The binder covers a mostly helical surface of Cmr5, a bacterial protein associated with the CRISPR type III-B/RAMP module. Charged, polar and hydrophobic side chains lie close together on this patch. All structures and outcomes here come from computation, with nothing measured.

Target sequence: MNENNLEYTLNKLGFDIANSSQKDKEILRFIDKALGVLSNDGVYAYYVFCLSKNDGKYSNIFINKPIKTLKPFFQSEYSDKAEEFFQELSKDIYELLFFKESLEKALIYARYHAKAMGE

The binder is a 116-residue nanobody, which starts as: QLQLVESGGGLVQAGGSLRLSCTASGSTDSSGWFRQGPGKEREFVAYINEARGRIYYADSVKGRFTISRDNAKNTLYLQMNSLKSEDTAVYYCAAIEESDIGYIVWGKGTRVTVSS

Folding the sequences together gives this model.
Amino acid sequence: MNENNLEYTLNKLGFDIANSSQKDKEILRFIDKALGVLSNDGVYAYYVFCLSKNDGKYSNIFINKPIKTLKPFFQSEYSDKAEEFFQELSKDIYELLFFKESLEKALIYARYHAKAMGE
Amino acid sequence: QLQLVESGGGLVQAGGSLRLSCTASGSTDSSGWFRQGPGKEREFVAYINEARGRIYYADSVKGRFTISRDNAKNTLYLQMNSLKSEDTAVYYCAAIEESDIGYIVWGKGTRVTVSS
């Protein structure tokens, strides 16, 4: 996939996350908290945060969907199980950085989309 | 905390060679080289993922640069041959410590200047 496909994909992921906030306003605050953890503490900390907060209520949106969305852009093959995915990813400097930066962009898009929706 | 110290940068004529070194204070799961040229964003150069046994190069350096590692010395090398003016950059070593899951540590960088 080329770079233009990635930007479209990240914006769409962000939009889909923001759409979820229409039914649950807590998701808007979760976006901000998750982005802060990702940026300050890294990808594995982000994963643990999303699993532990609210008993993993938003894991499908903040963990599973990002994995599914970004896996086609990786050089390596990774497990379908989230825990194994993040443990394996955390050992590859290039793909860890790629995932982190891509997810940050998607969450920033989600924040902006949610604010445009009146949040 | 893992520490990384780069060396081997300098001024070199186009077509020349340099060898960069990056010594780590401990074992790493993955390590590699990135660079930032004047007015550009930091870009990937080469990396080793020891856990998966993989070496990868950016297209712009493939065939000219060779990454290697001396595990006994915890030292990562970048052999840069057939250098071009567009290789001028600050070169950064980066690594993930084996015992510290998911954290990337960056070196301070070593400057490479390729003159015509």

Residues are numbered sequentially along each chain, without an antibody numbering scheme. Each step tests a mutation on the running best, initially the starting design, which cannot be confidently placed on the target.

Problem: Does the D29Y variant show enhanced predicted affinity over the running best?

Solution: Yes, enhanced. With Asp29 in the binder's first loop, CDR1, there is no reliable pose, whereas Tyr29 rests against target Lys91. An aromatic ring can lie along lysine's hydrocarbon stem, which may help settle the loop. D29Y is carried forward.

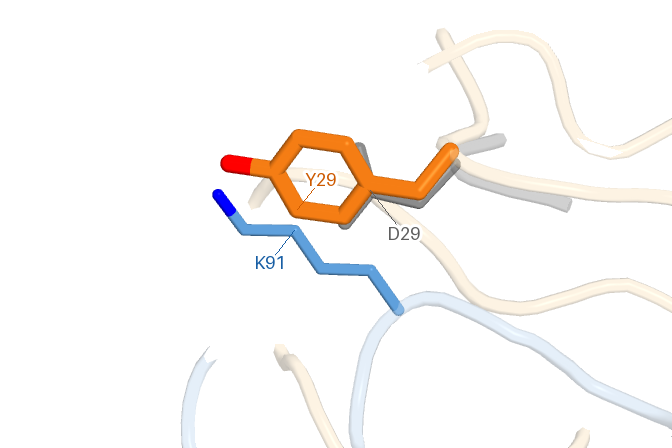
D29Y beside target Lys91, with the old side chain in gray, the new one in orange and the target in blue. Dashes in these pictures mark polar contacts in a single prediction; the text counts only contacts that most of the models share.

Problem: Consider R52K. Does it raise, lower, or preserve predicted binding?

Solution: Preserves it. Binder Arg52, in CDR2, contacts target Ser76 and hydrogen-bonds to the backbone of Glu77. Lysine keeps the positive charge and the Ser76 contact but lacks the bond, which therefore seems to add little. Arg52 stays.

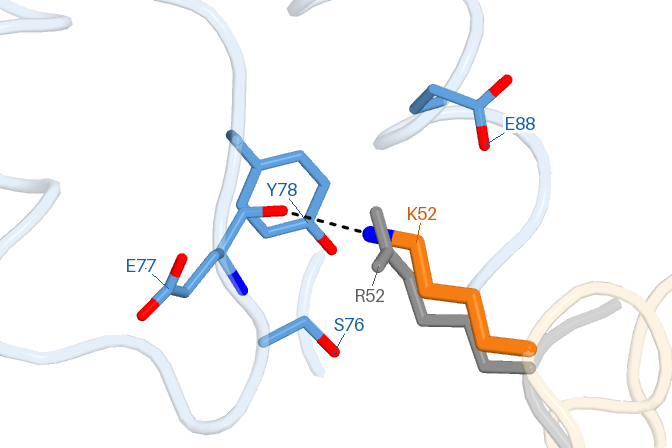
R52K with target Ser76, Glu77, Tyr78 and Glu88.

Problem: Is modelled binding impaired by E97D?

Solution: No, it's preserved. Neither glutamate nor the shorter aspartate makes lasting contact with the target from this position in the binder's CDR3, and the charge is unchanged. The running best keeps Glu97.

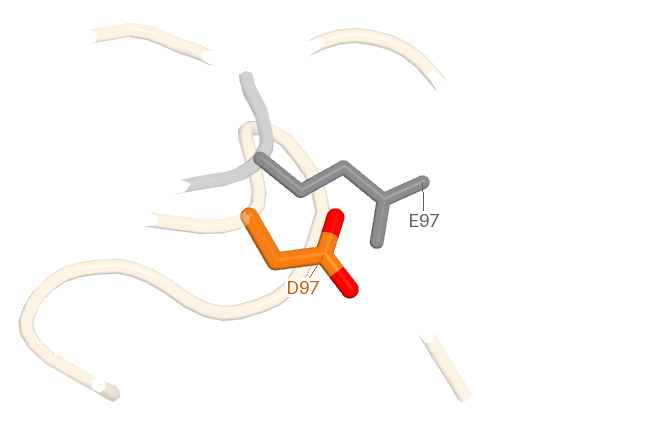
E97D, with no target residue near enough to draw.

Problem: Is the I55T variant expected to bind more tightly than the running best?

Solution: No, comparably. Binder position 55 has no persistent target partner as either isoleucine or threonine, which is probably why the added polarity matters little. Ile55 remains.

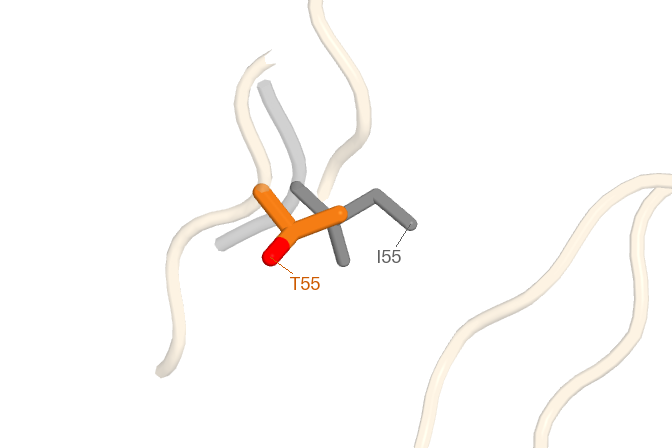
I55T, with no target residue in drawing range.

Problem: Consider G102T. Does computed binding rise, fall, or hold?

Solution: It falls. Binder Gly102 forms a backbone-to-backbone hydrogen bond with target Ser90, while threonine loses it and only grazes target Tyr44. A branched side chain may keep CDR3 from approaching closely. Contacts shift elsewhere too: binder Arg52 gains a salt bridge to target Asp92, but binder Ser30 stops packing against target Ile93. Gly102 stays.

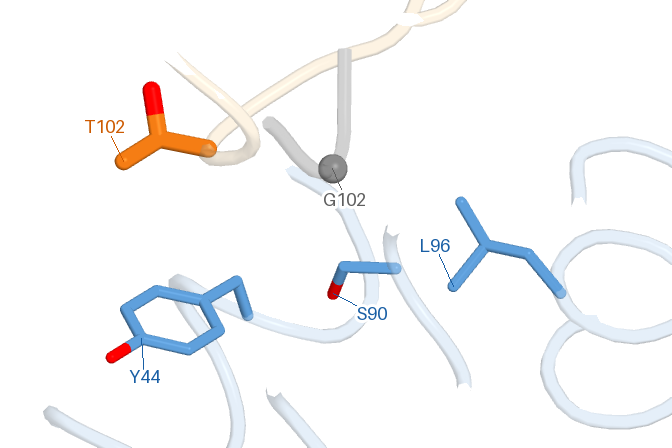
G102T with target Tyr44, Ser90 and Leu96.

Problem: Is predicted binding impaired by A95P?

Solution: Yes, severely. Binder Ala95, at the base of CDR3, just brushes target Ile93, and with proline the nanobody has no reliable placement. So light a contact hardly explains the loss. Proline restricts the backbone and removes its amide hydrogen, so it may distort the loop's foundation. Ala95 is retained.

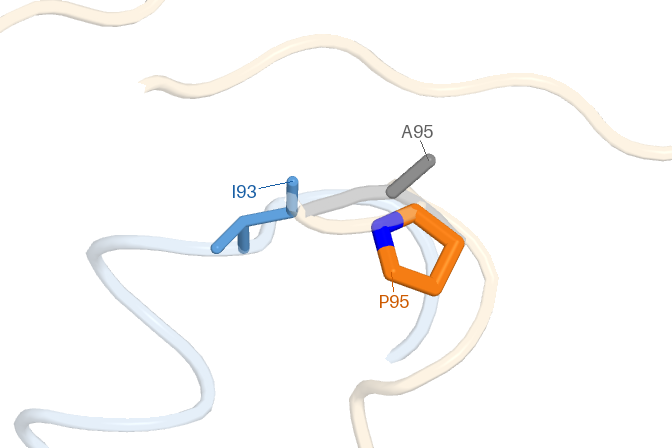
A95P laid onto the earlier design's pose, beside target Ile93.

Problem: Does Y47F enhance predicted affinity over the running best?

Solution: No, it diminishes it. Binder Tyr47 lies against target Asp92 and Tyr94 and hydrogen-bonds to Asp92. Phenylalanine contacts Ile93 and Tyr94 but has no hydroxyl for that bond, the likely cause of the decline. Binder Phe34 also loses its contact with target Ile93. Tyr47 stays.

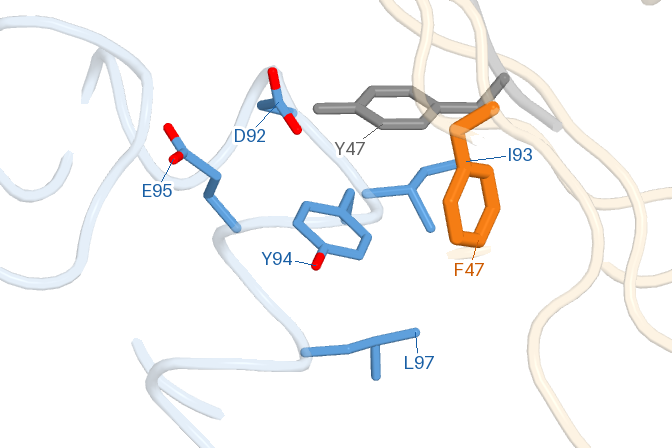
Y47F with target Asp92, Ile93, Tyr94, Glu95 and Leu97.

Problem: Consider I96V. Does it raise, lower, or preserve modelled binding?

Solution: Raises it greatly. Binder Ile96 sits against target Lys91, Asp92 and Ile93, while valine, one carbon smaller, meets Ser90, Ile93 and Leu96. The backbone of binder Gly102 now hydrogen-bonds to the backbone of target Val43 and makes a new bond to Ser90. A few contacts disappear, including that of binder Arg52 with target Ser76, but the smaller side chain seems to seat CDR3 better. I96V joins D29Y in the running best.

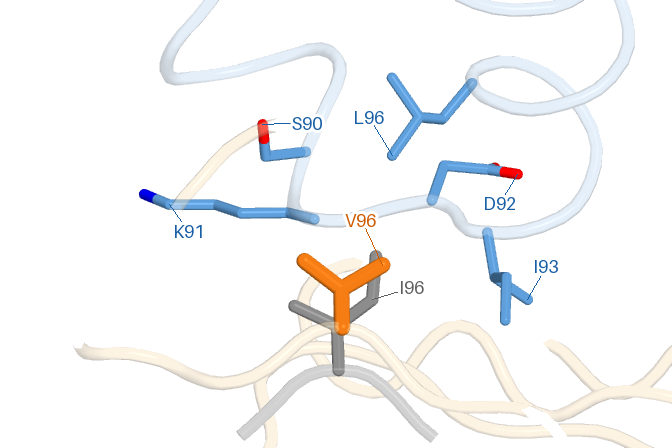
I96V with target Ser90, Lys91, Asp92, Ile93 and Leu96.

Problem: Is computed binding impaired by S31M?

Solution: Yes, heavily. Serine and methionine both merely skim target Ile93, so the larger residue adds no useful packing, and binder Val96 parts from target Ser90. The extra bulk in CDR1 may displace the neighbouring CDR3. Ser31 remains.

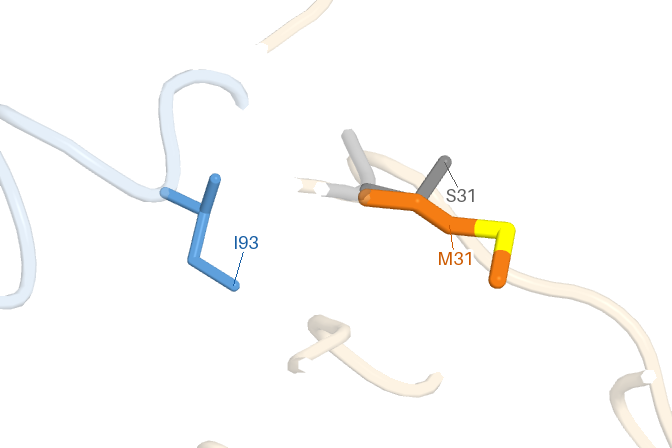
S31M beside target Ile93.

Problem: Does the E97P variant have higher predicted affinity than the running best?

Solution: No, far lower. Neither residue steadily touches the target, yet binder Gly102 loses its hydrogen bonds to target Val43 and Ser90, and binder Val96 leaves Ser90. Since aspartate is tolerated here, proline probably reshapes the loop, though the lost charge could also matter. New contacts from binder Arg52 do not compensate, and Glu97 stays.

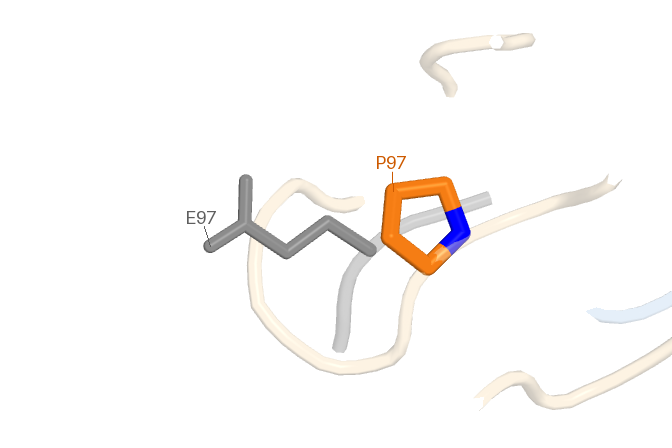
E97P, with no target residue close enough to appear.

Problem: Consider I104Y. Is it expected to strengthen, weaken, or preserve binding?

Solution: It weakens it sharply. Binder Ile104 nestles against target Leu96 and Leu97. Tyrosine keeps both and also reaches Ile93 and Lys100, but binder Ser30 loses its packing with target Asp92 and Ile93, as does binder Val96 with Ser90. The ring appears to win its contacts at the expense of the surrounding fit. Ile104 is kept.

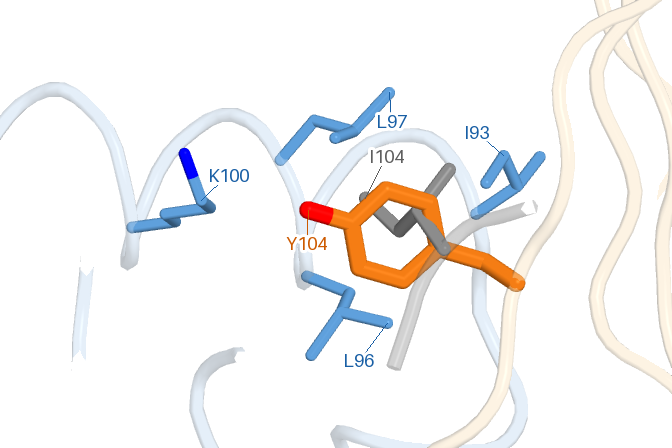
I104Y with target Ile93, Leu96, Leu97 and Lys100.

Problem: Is predicted binding impaired by S30R?

Solution: Yes, drastically. Binder Ser30 fits against target Asp92 and Ile93 and hydrogen-bonds to the Ile93 backbone. Arginine leaves the pose uncertain, plausibly because its long side chain cannot reproduce so close an interaction, even with an acidic residue nearby. Ser30 stays.

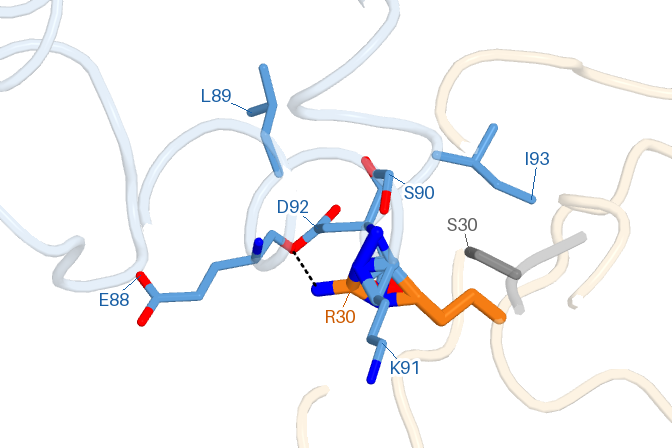
S30R with the target stretch from Glu88 to Ile93.

Problem: Does S30G enhance modelled affinity over the running best?

Solution: No, it greatly diminishes it. The binder again has no dependable pose, so excess bulk cannot be the whole story at this position. Glycine removes the side chain beside target Asp92 and Ile93 and loosens the backbone. Together, the two variants suggest a need for serine's small, polar side chain, which is retained.

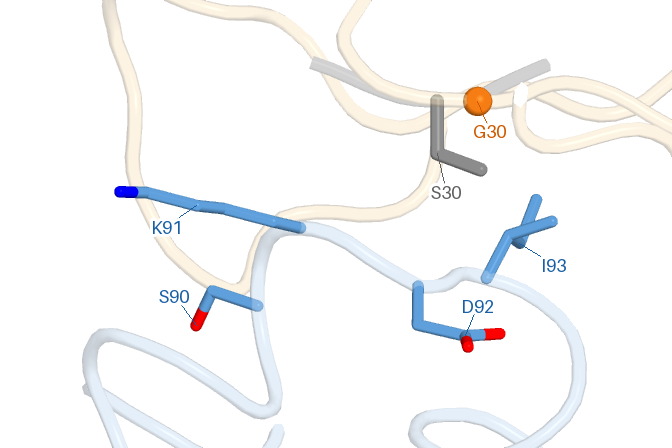
S30G with target Ser90, Lys91, Asp92 and Ile93.

Problem: Consider G32N. Does it raise, lower, or preserve predicted binding?

Solution: Lowers it steeply. Binder Gly32 lightly touches target Ile93, and the asparagine variant cannot be placed with confidence. A polar amide may be hard to accommodate in a tight space beside this hydrophobic residue. Gly32 remains.

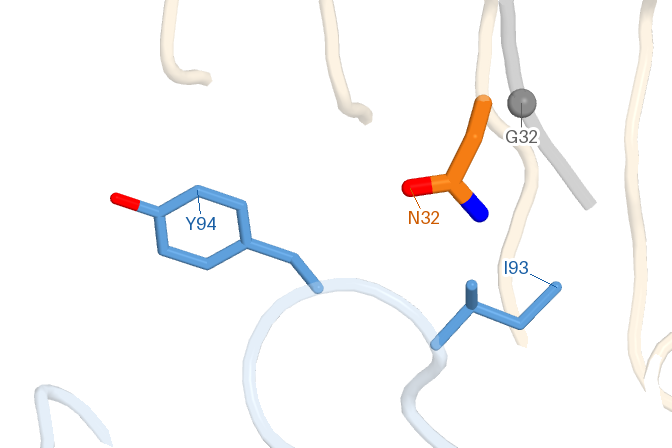
G32N with target Ile93 and Tyr94.

Problem: Does R52W impair computed binding?

Solution: Yes, severely. In the running best, binder Arg52 only brushes target Ser76, Glu77 and Tyr78, yet tryptophan yields no trustworthy pose. These faint contacts do not explain the result. Given the earlier tolerance of lysine, a flexible, positive side chain may suit this acidic edge better than a rigid ring. Arg52 stays.

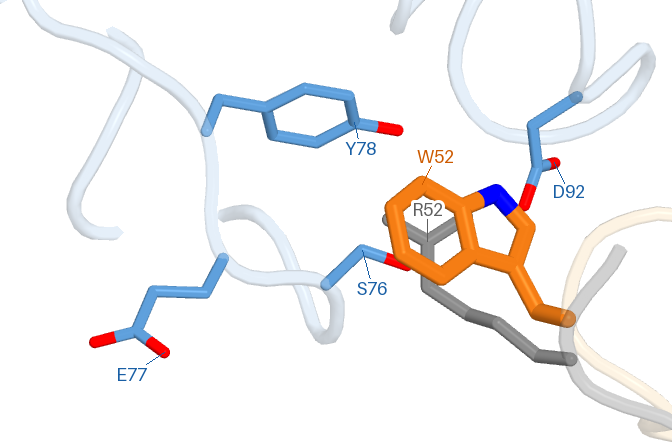
R52W with target Ser76, Glu77, Tyr78 and Asp92.

Problem: Does the G32I variant show enhanced predicted affinity?

Solution: No, diminished. Isoleucine packs against target Ile93, which glycine scarcely reaches, but binder Ser30 loses its packing with target Asp92 and Ile93. A salt bridge from binder Arg42 to target Glu101 also goes. A hydrophobic residue seems less disruptive here than asparagine, though both probably crowd the site. Gly32 is kept.

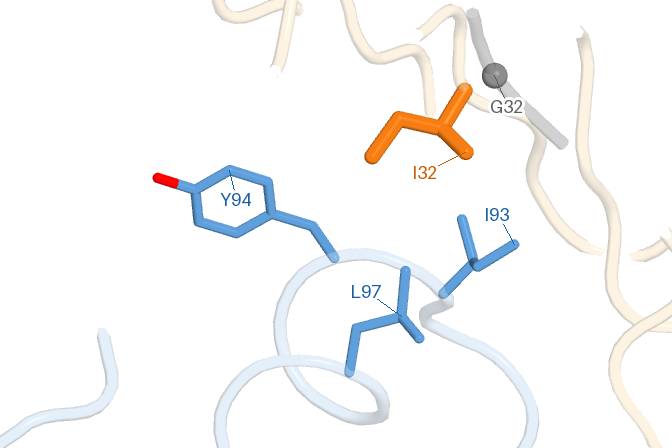
G32I with target Ile93, Tyr94 and Leu97.

Problem: Consider R54Q. Does modelled binding rise, fall, or hold?

Solution: It rises. Neither arginine nor glutamine holds a steady target contact from this position in the binder's CDR2, so the contacts leave the gain unexplained. Removing a positive charge near binder Arg52 might affect the loop indirectly. R54Q is carried forward with D29Y and I96V.

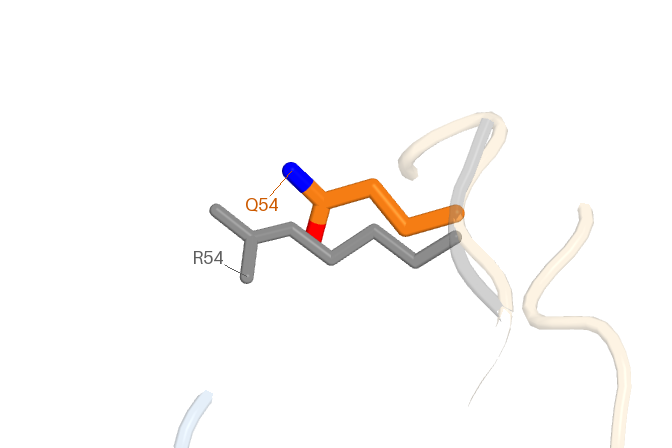
R54Q, with no target residue near enough to show.

Problem: Is predicted binding impaired by G102K?

Solution: Yes, greatly. The backbone of binder Gly102 hydrogen-bonds to target Val43 and Ser90, and with lysine no convincing pose emerges. As with threonine, a side chain probably obstructs the approach or disfavors a turn that glycine makes easily. Gly102 stays.

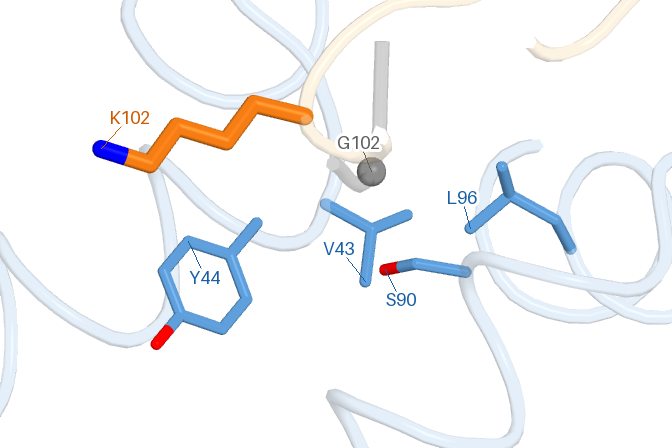
G102K with target Val43, Tyr44, Ser90 and Leu96.

Problem: With R54Q now present, does S31M enhance computed affinity over the running best?

Solution: No, it is again much diminished. Methionine, like serine, only grazes target Ile93. Binder Gly102 loses its bonds to target Val43 and Ser90, and binder Ala51 separates from target Lys91. Binder Arg52 and Gln54 pick up contacts, but these apparently cannot make up for a disturbed CDR3. Ser31 remains.

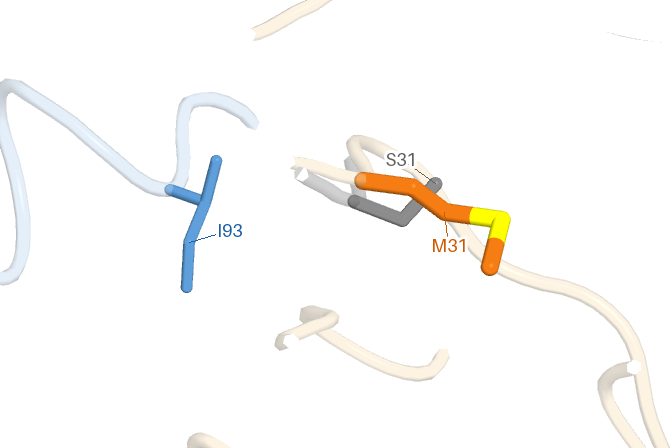
S31M in the design carrying R54Q, beside target Ile93.

The best design overall is D29Y/R54Q/I96V. It is predicted to bind far better than the start, and its interface is modelled with moderate confidence.

Final sequence: QLQLVESGGGLVQAGGSLRLSCTASGSTYSSGWFRQGPGKEREFVAYINEARGQIYYADSVKGRFTISRDNAKNTLYLQMNSLKSEDTAVYYCAAVEESDIGYIVWGKGTRVTVSS

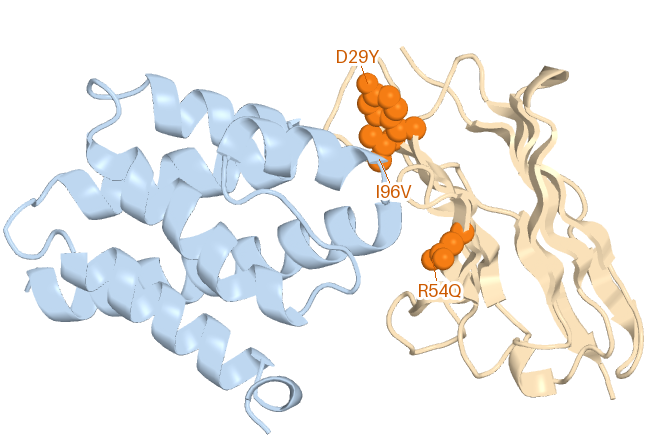
The whole final complex, with the target in pale blue, the binder in pale orange and the side chains that differ from the start as orange spheres.

The predictions favor a binder that fits closely along the target from Ser90 to Leu97. In CDR1, that means an aromatic Tyr29 against target Ser90 and Lys91, and a small, polar Ser30 bonded to the backbone of target Ile93. Binder Tyr47 and Asn49 supply hydrogen bonds to target Asp92. In CDR3, the aliphatic Val96 and Ile104 cover target Ile93, Leu96 and Leu97, while Gly102 brings its backbone to target Val43 and Ser90. Binder Phe34, Phe44, Ile101, Tyr103 and Trp106 add packing, though no step tests them. At the binder's periphery, the predictions accept arginine or lysine at 52 and prefer glutamine to arginine at 54.

They disfavor extra bulk at binder positions 31, 32, 102 and 104, proline at 95 or 97, tryptophan at 52, replacement of Ser30 and loss of the Tyr47 hydroxyl. On this surface, added contacts are not expected to help if they unsettle the close fit of CDR1 and CDR3.